The target is a DUF3293 domain-containing protein from Nitrosomonas, possibly a single domain of it.

Target sequence: MPSTLSEELVGKYLAAQYQVWIDTSVVTLQIGCQSAPLAALLQATGNRSAVYVTACNPASEVATSQENQSAMARLYERLACYSNHIYRGTGIDPSGEWPAEESLLALGIDLSIAKKIGDEFGQNAIVWIDSAAIPHLVLLC

Starting nanobody, numbered sequentially along the chain: DVQLQESGGGLVQAGGSLRLSCAASGSTRGALAQGWWRQAPGKEREFVARIINDGSIALADSVKGRFTISIDSAENTLALQMNRLKPEDTAVYYCFALINRSYWGQGTQVTVSS

The predicted pose of the binder on its target:
């Protein structure tokens, strides 16, 4: 395998529902599937990429609610160095094995920066969205 | 659906104080973070201070001991008390909130003369 992550864990990341609040609607992102609402958002804001990332449960180990809230605020601060357009989201594990994770979608972040930020927050993977609004799973380990 | 409006900026001599306020025109309930950023001419935007939803506060090292951030939830306002101001504090100060998404104010100029 090209990474140290188990096939089972990668499969969960691929199957996850990456929800984000855009205006008054919840948009669900799926790996490999173009999102028309996100494409419209990228065009309207003049951006060509985005990252969907969490600071919750680093290394896939469950953390307390307060630890996760503090880490999410620090993640926001790091993303705000590069993006004026940040949206709150929730990653859903449809198997129910992991709790829903608060996440952030930040527009206009280069893949290299997105990977560095994901690494900084101990994440095994991030979701990077290309200019066609297609989400890609990016493994960090 | 949320608009942020800063007030309280102006010209002040070094060593003086200013208090910035940020009024929100919508609910900030459930905000992950609320705070202040600043940008000096020709420089990148710099984090100043924030409060998260559990009341925890973070301040940039350059302002620790001089600036204080607070929320008046009854008036739905965020404040930044700036003491012992230095010329280096000269910047446009932006209020921000992360609620369902990021919201930014239009900015208020703070100028500190030597």
């Amino acid at each position: 395998m090209p990474s140290t992550l188990s096939e089972e864990l990668v499969g969960k990341y691929l199957a996850a529902q990456y929800q984000v609040w855009i205006d008054t609607s919840v948009v669900t992102l799926q790996i490999g599937c173009q999102s028309a609402p996100l494409a419209a958002l990228l065009q309207a804001t003049g951006n060509r990429s985005a990252v969907y990332v969490t600071a919750c449960n680093p290394a896939s180990e469950v953390a307390t609610s307060q630890e996760n809230q503090s880490a999410m605020a620090r993640l926001y601060e790091r993303l705000a160095c590069y993006s004026n357009h940040i949206y709150r989201g929730t990653g859903i594990d449809p198997s129910g094995e992991w709790p829903a994770e608060e996440s952030l979608l930040a527009l206009g972040i280069d893949l290299s920066i997105a990977k560095k930020i994901g690494d900084e927050f101990g994440q095994n993977a991030i979701v990077w969205i290309d200019s066609a609004a297609i989400p890609h799973l990016v493994l960090l380990c | 659906d949320v608009q942020l409006q800063e007030s309280g900026g102006g010209l002040v001599q070094a060593g003086g104080s200013l208090r910035l306020s940020c009024a929100a025109s919508g609910s900030t309930r459930g905000a992950l973070a609320q705070g202040w950023w600043r940008q000096a001419p020709g420089k990148e935007r710099e984090f100043v201070a924030r409060i998260i939803n559990d009341g925890s506060i973070a301040l940039a090292d350059s302002v620790k001991g001089r600036f204080t951030i607070s929320i008046d939830s009854a008036e739905n306002t965020l404040a930044l008390q700036m003491n012992r101001l230095k010329p280096e504090d000269t910047a446009v100060y932006y209020c921000f909130a992360l609620i369902n998404r990021s919201y930014w104010g239009q900015g208020t100029q703070v100028t500190v003369s030597s």

Every structure and binding effect described here is a computed prediction, and none has been measured.

## Variant 1: S102→F

The starting nanobody is our first reference. Its S102, in CDR3, hydrogen-bonds to the backbone of target N84 and I86 and rests against I86. When the binder is modified through S102→F, its predicted affinity falls. The model cannot place this variant on the target with confidence. A phenyl ring cannot replace serine's hydrogen bonding and is probably too bulky so close to the target's backbone. S102 stays.

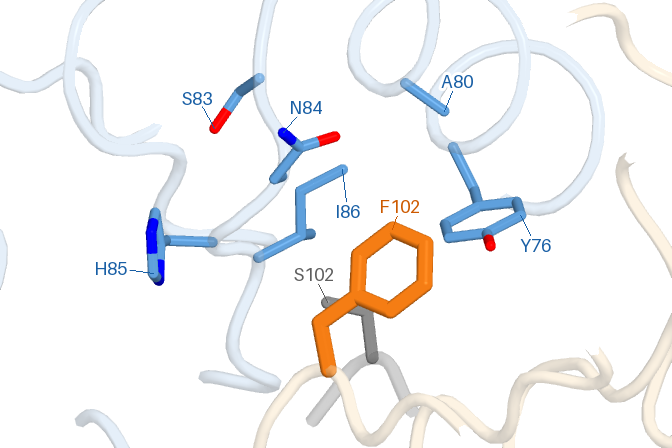
S102→F near target Y76, N84 and I86, with the old side chain gray, the new one orange and target residues blue. These views use one predicted model apiece and draw its polar contacts as dashes; the text goes by what most predictions agree on, which may be fewer bonds.

## Variant 2: L32→F

In CDR1, the binder's L32 leans on M72 of a target helix. L32→F is predicted to strengthen binding greatly. F32 reaches A73 as well as M72, although binder R50 stops packing against target E77. The broader ring probably covers this nonpolar patch more fully than leucine can. This variant becomes the reference.

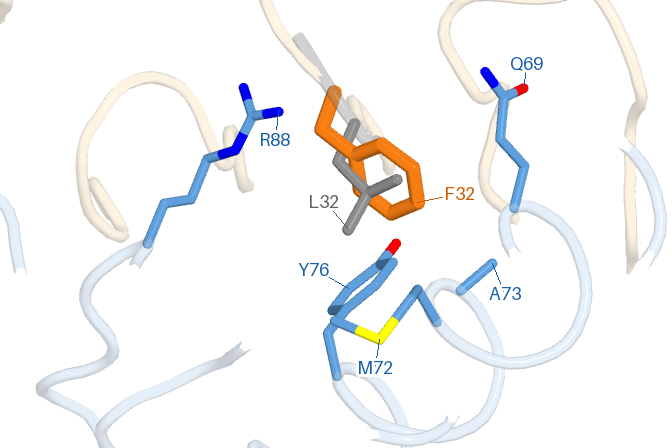
L32→F beside target Q69, M72 and A73.

## Variant 3: N100→R

N100, in the binder's CDR3, touches target W21 and makes a backbone-to-backbone hydrogen bond with target R88. Compared with the reference, the N100→R variant has about equivalent predicted binding. R100 keeps both interactions and adds nothing new. A bond between backbones needs no particular side chain, which may explain the tolerance. The reference keeps N100.

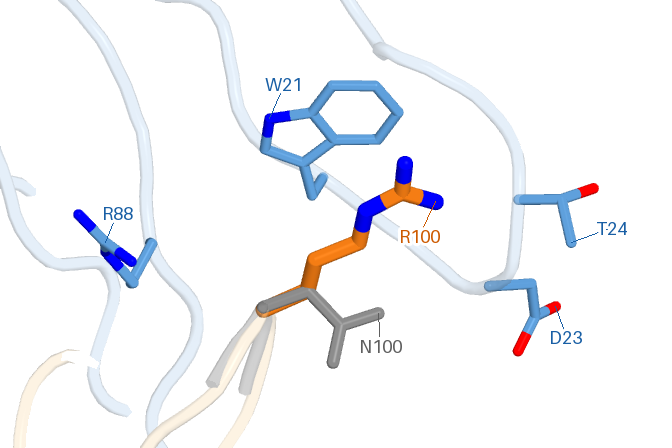
N100→R beside target W21 and R88.

## Variant 4: N100→R + S102→T

The arginine swap returns, paired with threonine at binder position 102. N100 contacts target W21 and R88, while S102 bonds to the backbone of N84 and I86. With N100→R + S102→T, the binder is predicted to grip the target better.

R100 preserves the old contacts. T102 keeps the backbone pairing with I86, gives up serine's other bonds, and now both packs against and hydrogen-bonds to target Y76. Binder I52 eases away from target A73. Since N100→R alone changes little, threonine is the likelier source of the gain, offering a hydroxyl and a little extra surface. Both swaps enter the reference.

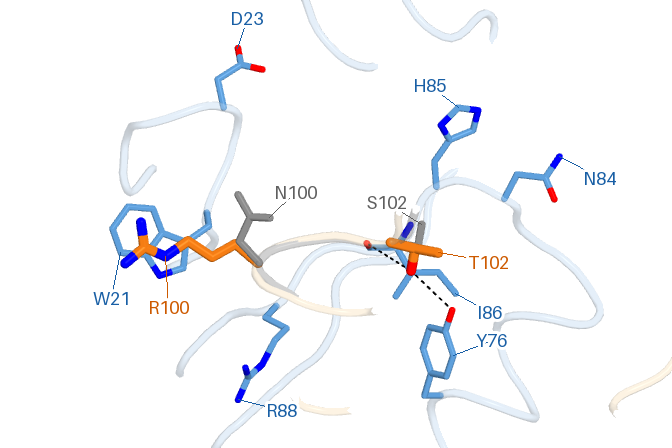
N100→R + S102→T with target W21, Y76, I86 and R88.

## Variant 5: I52→H

The binder's I52, in CDR2, now only grazes target Q69 and A73. What I52→H does to predicted binding is weaken it sharply. No reliable pose emerges. A lightly touching residue can still have little room, and a polar ring may fit poorly where a branched aliphatic chain sits. I52 is retained.

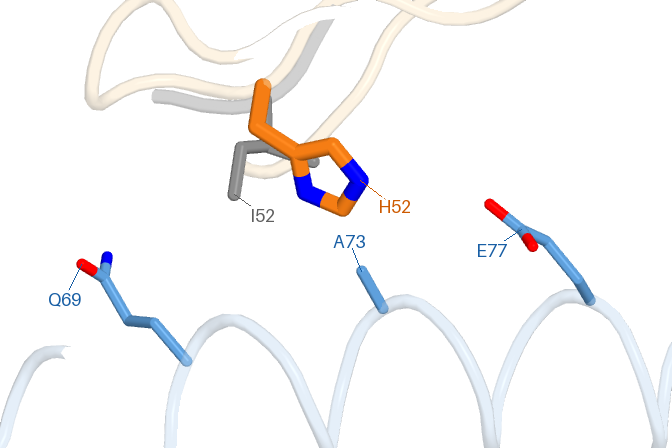
I52→H laid onto the reference pose, near target Q69, A73 and E77.

## Variant 6: F32→Y

In the current reference, binder F32 nestles among target Q69, M72, A73 and R88. Once the binder is altered through F32→Y, its computed affinity drops steeply. The pose becomes uncertain, so no new contacts can be trusted. Tyrosine adds only a hydroxyl, suggesting that the site lacks either space for it or a partner to repay the cost of burying it. F32 stays.

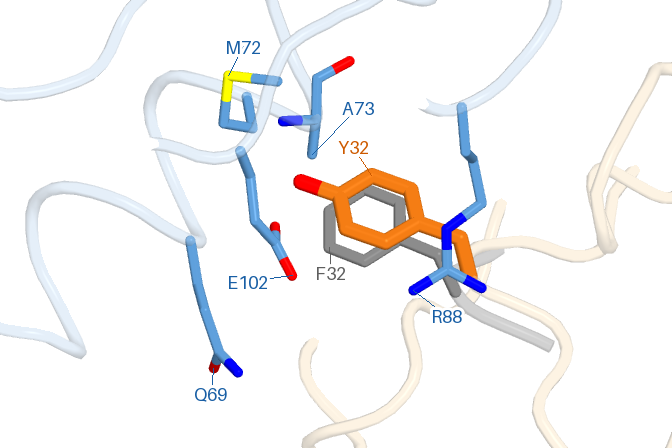
F32→Y amid target Q69, M72, A73 and R88.

## Variant 7: T102→D

Binder T102 packs and hydrogen-bonds with target Y76 while pairing with the backbone of I86. T102→D strengthens modelled binding to the target.

D102 keeps these interactions, packs against I86 and adds a hydrogen bond to its backbone. Next door, binder R101 gains hydrogen bonds to target H85 and Y87, while binder W104 loses its bond to the N84 backbone. The short carboxylate seems well placed to accept hydrogen bonds, and may settle CDR3 along the target strand. D102 joins the reference.

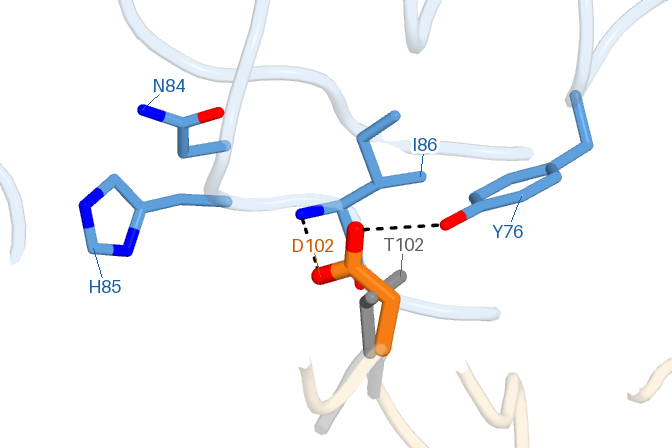
T102→D with target Y76, N84, H85 and I86.

## Variant 8: D102→Q

The binder's D102 bridges target Y76 and I86 through hydrogen bonds and packing. Set against the reference, the D102→Q variant is predicted to bind worse. Q102 still contacts both, but its side chain bonds to the backbone of N84 instead of I86, and binder R101 loses its bonds to target H85 and Y87. The longer, neutral chain may shift the loop slightly out of place. D102 remains.

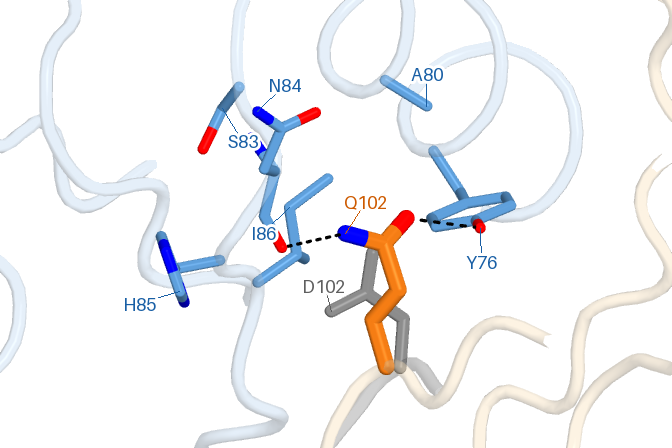
D102→Q with target Y76, N84 and I86.

## Variant 9: R50→K

R50, in the binder's CDR2, forms a salt bridge with E77 on the target helix. With R50→K, the binder is expected to hold the target less well. Yet K50 keeps the bridge, packs against E77 and hydrogen-bonds to the backbone of A73. These contacts do not explain the decline, a reminder that more contacts need not mean a better design. R50 is kept.

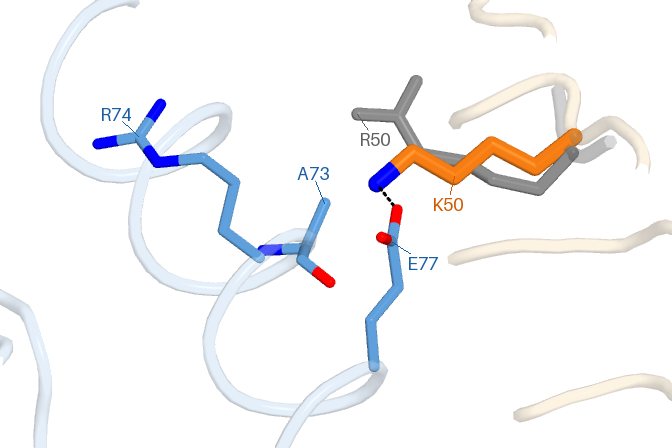
R50→K facing target A73 and E77.

## Variant 10: I52→F

This swap puts a nonpolar ring in place of binder I52, which lightly brushes target Q69 and A73. The predicted effect of I52→F is to weaken binding greatly. As with histidine, the model finds no convincing pose. Because polar and nonpolar rings fare alike, size or shape is a likelier obstacle than polarity. The reference is unchanged.

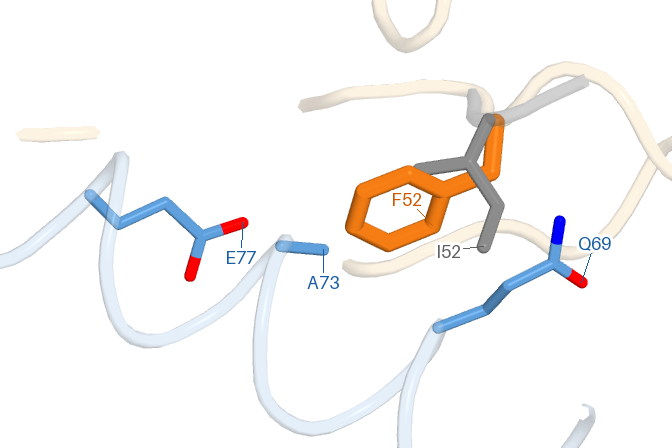
I52→F laid onto the reference pose, near target Q69, A73 and E77.

## Variant 11: F32→Q

Here a flexible amide replaces the binder's F32 ring, which lies against target Q69, M72, A73 and R88. With the binder modified through F32→Q, predicted affinity plunges. The complex cannot be modelled confidently. Taken with leucine and tyrosine, this suggests that the site favors a broad side chain without polar groups. F32 stays.

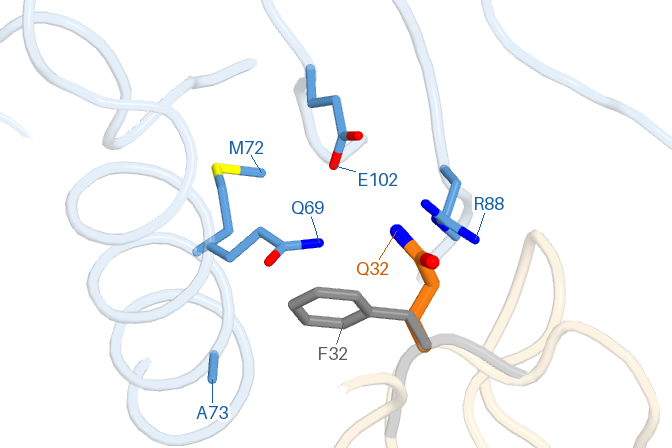
F32→Q laid onto the reference pose, amid target Q69, M72, A73 and R88.

## Variant 12: G30→W + N53→S

Binder G30, in CDR1, sits at the fringe of target R88, and N53, in CDR2, hydrogen-bonds to target Q69. G30→W + N53→S leaves predicted binding essentially unchanged. Despite its size, W30 hardly reaches R88, and S53 only skims Q69 without the hydrogen bond. Both positions may be peripheral, though a gain at one could mask a loss at the other. Neither swap is adopted.

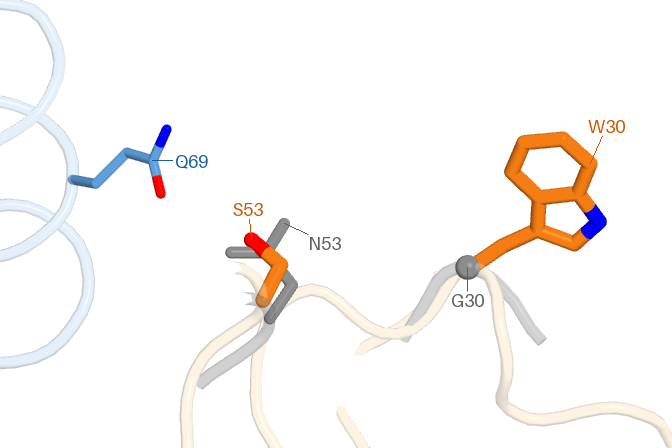
G30→W + N53→S, with target Q69.

## Variant 13: R100→L + D102→H

Binder R100 rests on target W21 and pairs with the R88 backbone, while D102 engages Y76 and I86. The R100→L + D102→H variant is judged far worse than the reference in predicted binding.

L100 retains arginine's contacts. H102 keeps most of aspartate's but lacks the extra bond to the I86 backbone, and binder R101 again loses its bonds to target H85 and Y87. That echoes D102→Q and casts suspicion on histidine, but the two effects cannot be separated. The reference stands.

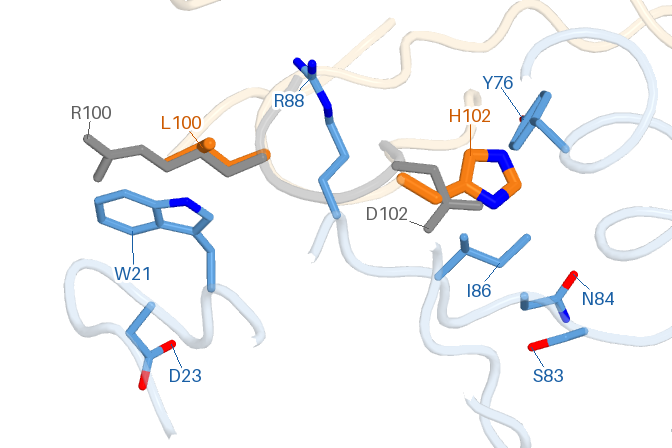
R100→L + D102→H with target W21, Y76, I86 and R88.

## Variant 14: R50→K + L98→I

The binder's R50 pairs with target E77, and its L98, in CDR3, packs against target Y76 and R88. With R50→K + L98→I, the modelled grip on the target is far worse. No dependable pose is found. Lysine alone costs less and preserves the pose, so isoleucine probably adds to the damage, perhaps because branching nearer the backbone spoils the fit. Both swaps are dropped.

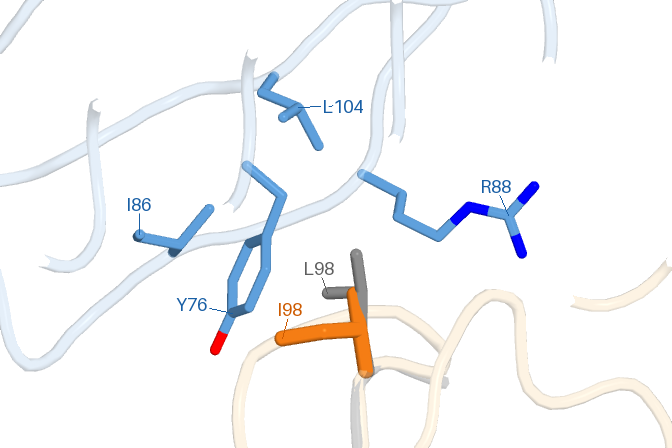
L98→I laid onto the reference pose, near target Y76, I86 and R88.

## Variant 15: R100→W + R101→W

Binder R100 contacts target W21 and R88, while R101 hydrogen-bonds to H85 and Y87 and lies against Y87. What R100→W + R101→W does to computed binding is weaken it severely.

The nanobody moves to a different pose, with W100 bonding to the backbone of target L139 and W101 packing against W128, H136 and V138. These contacts replace the original ones rather than adding to them. Paired indole rings may be too bulky for the original site, though neither can be singled out. Both arginines stay.

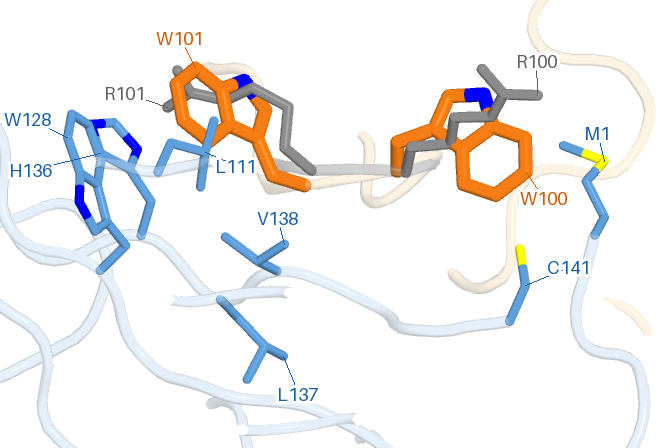
R100→W + R101→W with the old binder laid onto the new pose, near target W128, H136 and V138.

## Variant 16: R100→E + R101→F

The same binder arginines, which span target W21, H85, Y87 and R88, now become an acid and a phenyl ring. When R100→E + R101→F modifies the binder, its expected affinity falls a long way. The model settles on no trustworthy pose. Phenylalanine cannot make R101's side-chain hydrogen bonds, and glutamate reverses the charge at 100; either or both could be responsible. The reference is retained.

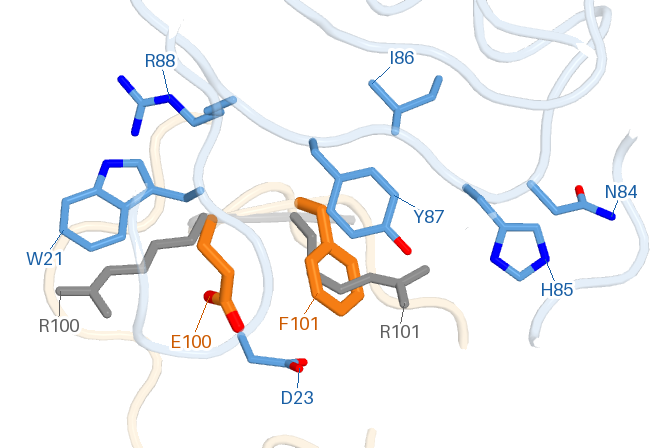
R100→E + R101→F laid onto the reference pose, near target W21, H85, Y87 and R88.

## Variant 17: I52→V

Valine is one carbon smaller than binder I52, which makes only glancing contact with target Q69 and A73. I52→V leaves predicted binding about where it was. V52 brushes the same residues just as lightly. This fits a position that accepts compact aliphatic chains but has little room for rings. With no clear gain, I52 stays.

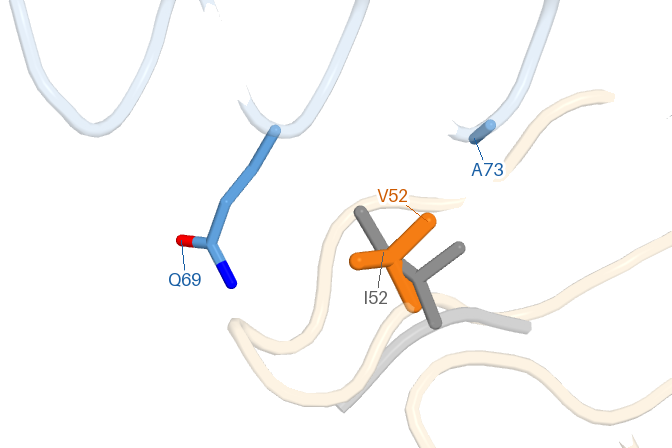
I52→V beside target Q69 and A73.

## Variant 18: L98→G + R100→K

Binder L98 lies against target Y76 and R88, and R100 touches W21 while bonding to the R88 backbone. Relative to the reference, the L98→G + R100→K variant has far poorer predicted binding. Its placement on the target is unresolved. Lysine preserves the charge, whereas glycine removes a packing side chain and loosens the loop, making L98→G the likelier cause, though it is not tested alone. Neither is carried forward.

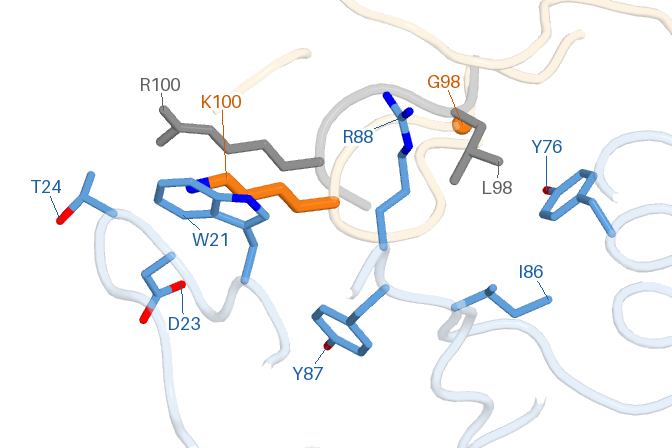
L98→G + R100→K laid onto the reference pose, near target W21, Y76 and R88.

## What this target wants from a binder

The best design overall is variant 7, which carries L32→F + N100→R + S102→D. It has a confidently modelled interface and is predicted to bind far better than the starting nanobody.

Final sequence: DVQLQESGGGLVQAGGSLRLSCAASGSTRGAFAQGWWRQAPGKEREFVARIINDGSIALADSVKGRFTISIDSAENTLALQMNRLKPEDTAVYYCFALIRRDYWGQGTQVTVSS

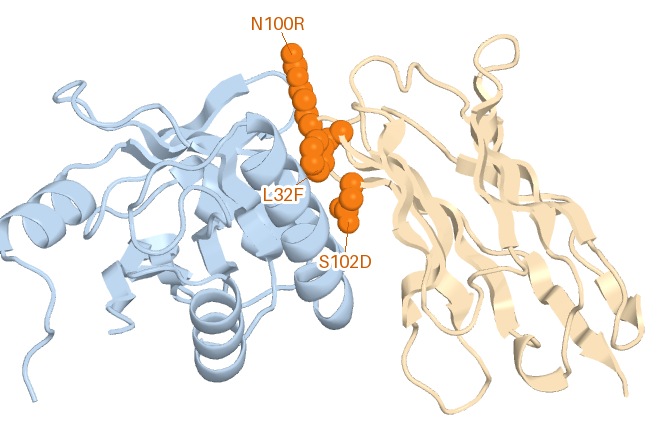
The final complex, with the target pale blue, the binder pale orange and the side chains that differ from the start as orange spheres.

Along the target helix, the predictions favor phenylalanine at binder position 32, covering M72 and A73, and arginine at 50, facing E77. The binder's F96 and L98 pack against target Y76, and L98 appears worth preserving. Its framework residues W37, R45 and F47 contact the target between E77 and N84, but remain unvaried.

Along the target strand, the predictions favor a CDR3 that pairs with the backbone of I86 and R88. Binder position 102 does best with a short polar side chain, especially aspartate, which links Y76 and I86 and is accompanied by hydrogen bonds from binder R101 to H85 and Y87. Position 100 accepts asparagine or arginine against target W21.

The predictions argue against polar groups at binder position 32, rings at 52, lysine at 50, long or bulky side chains at 102, and replacing R100 and R101 together with tryptophans or with glutamate and phenylalanine.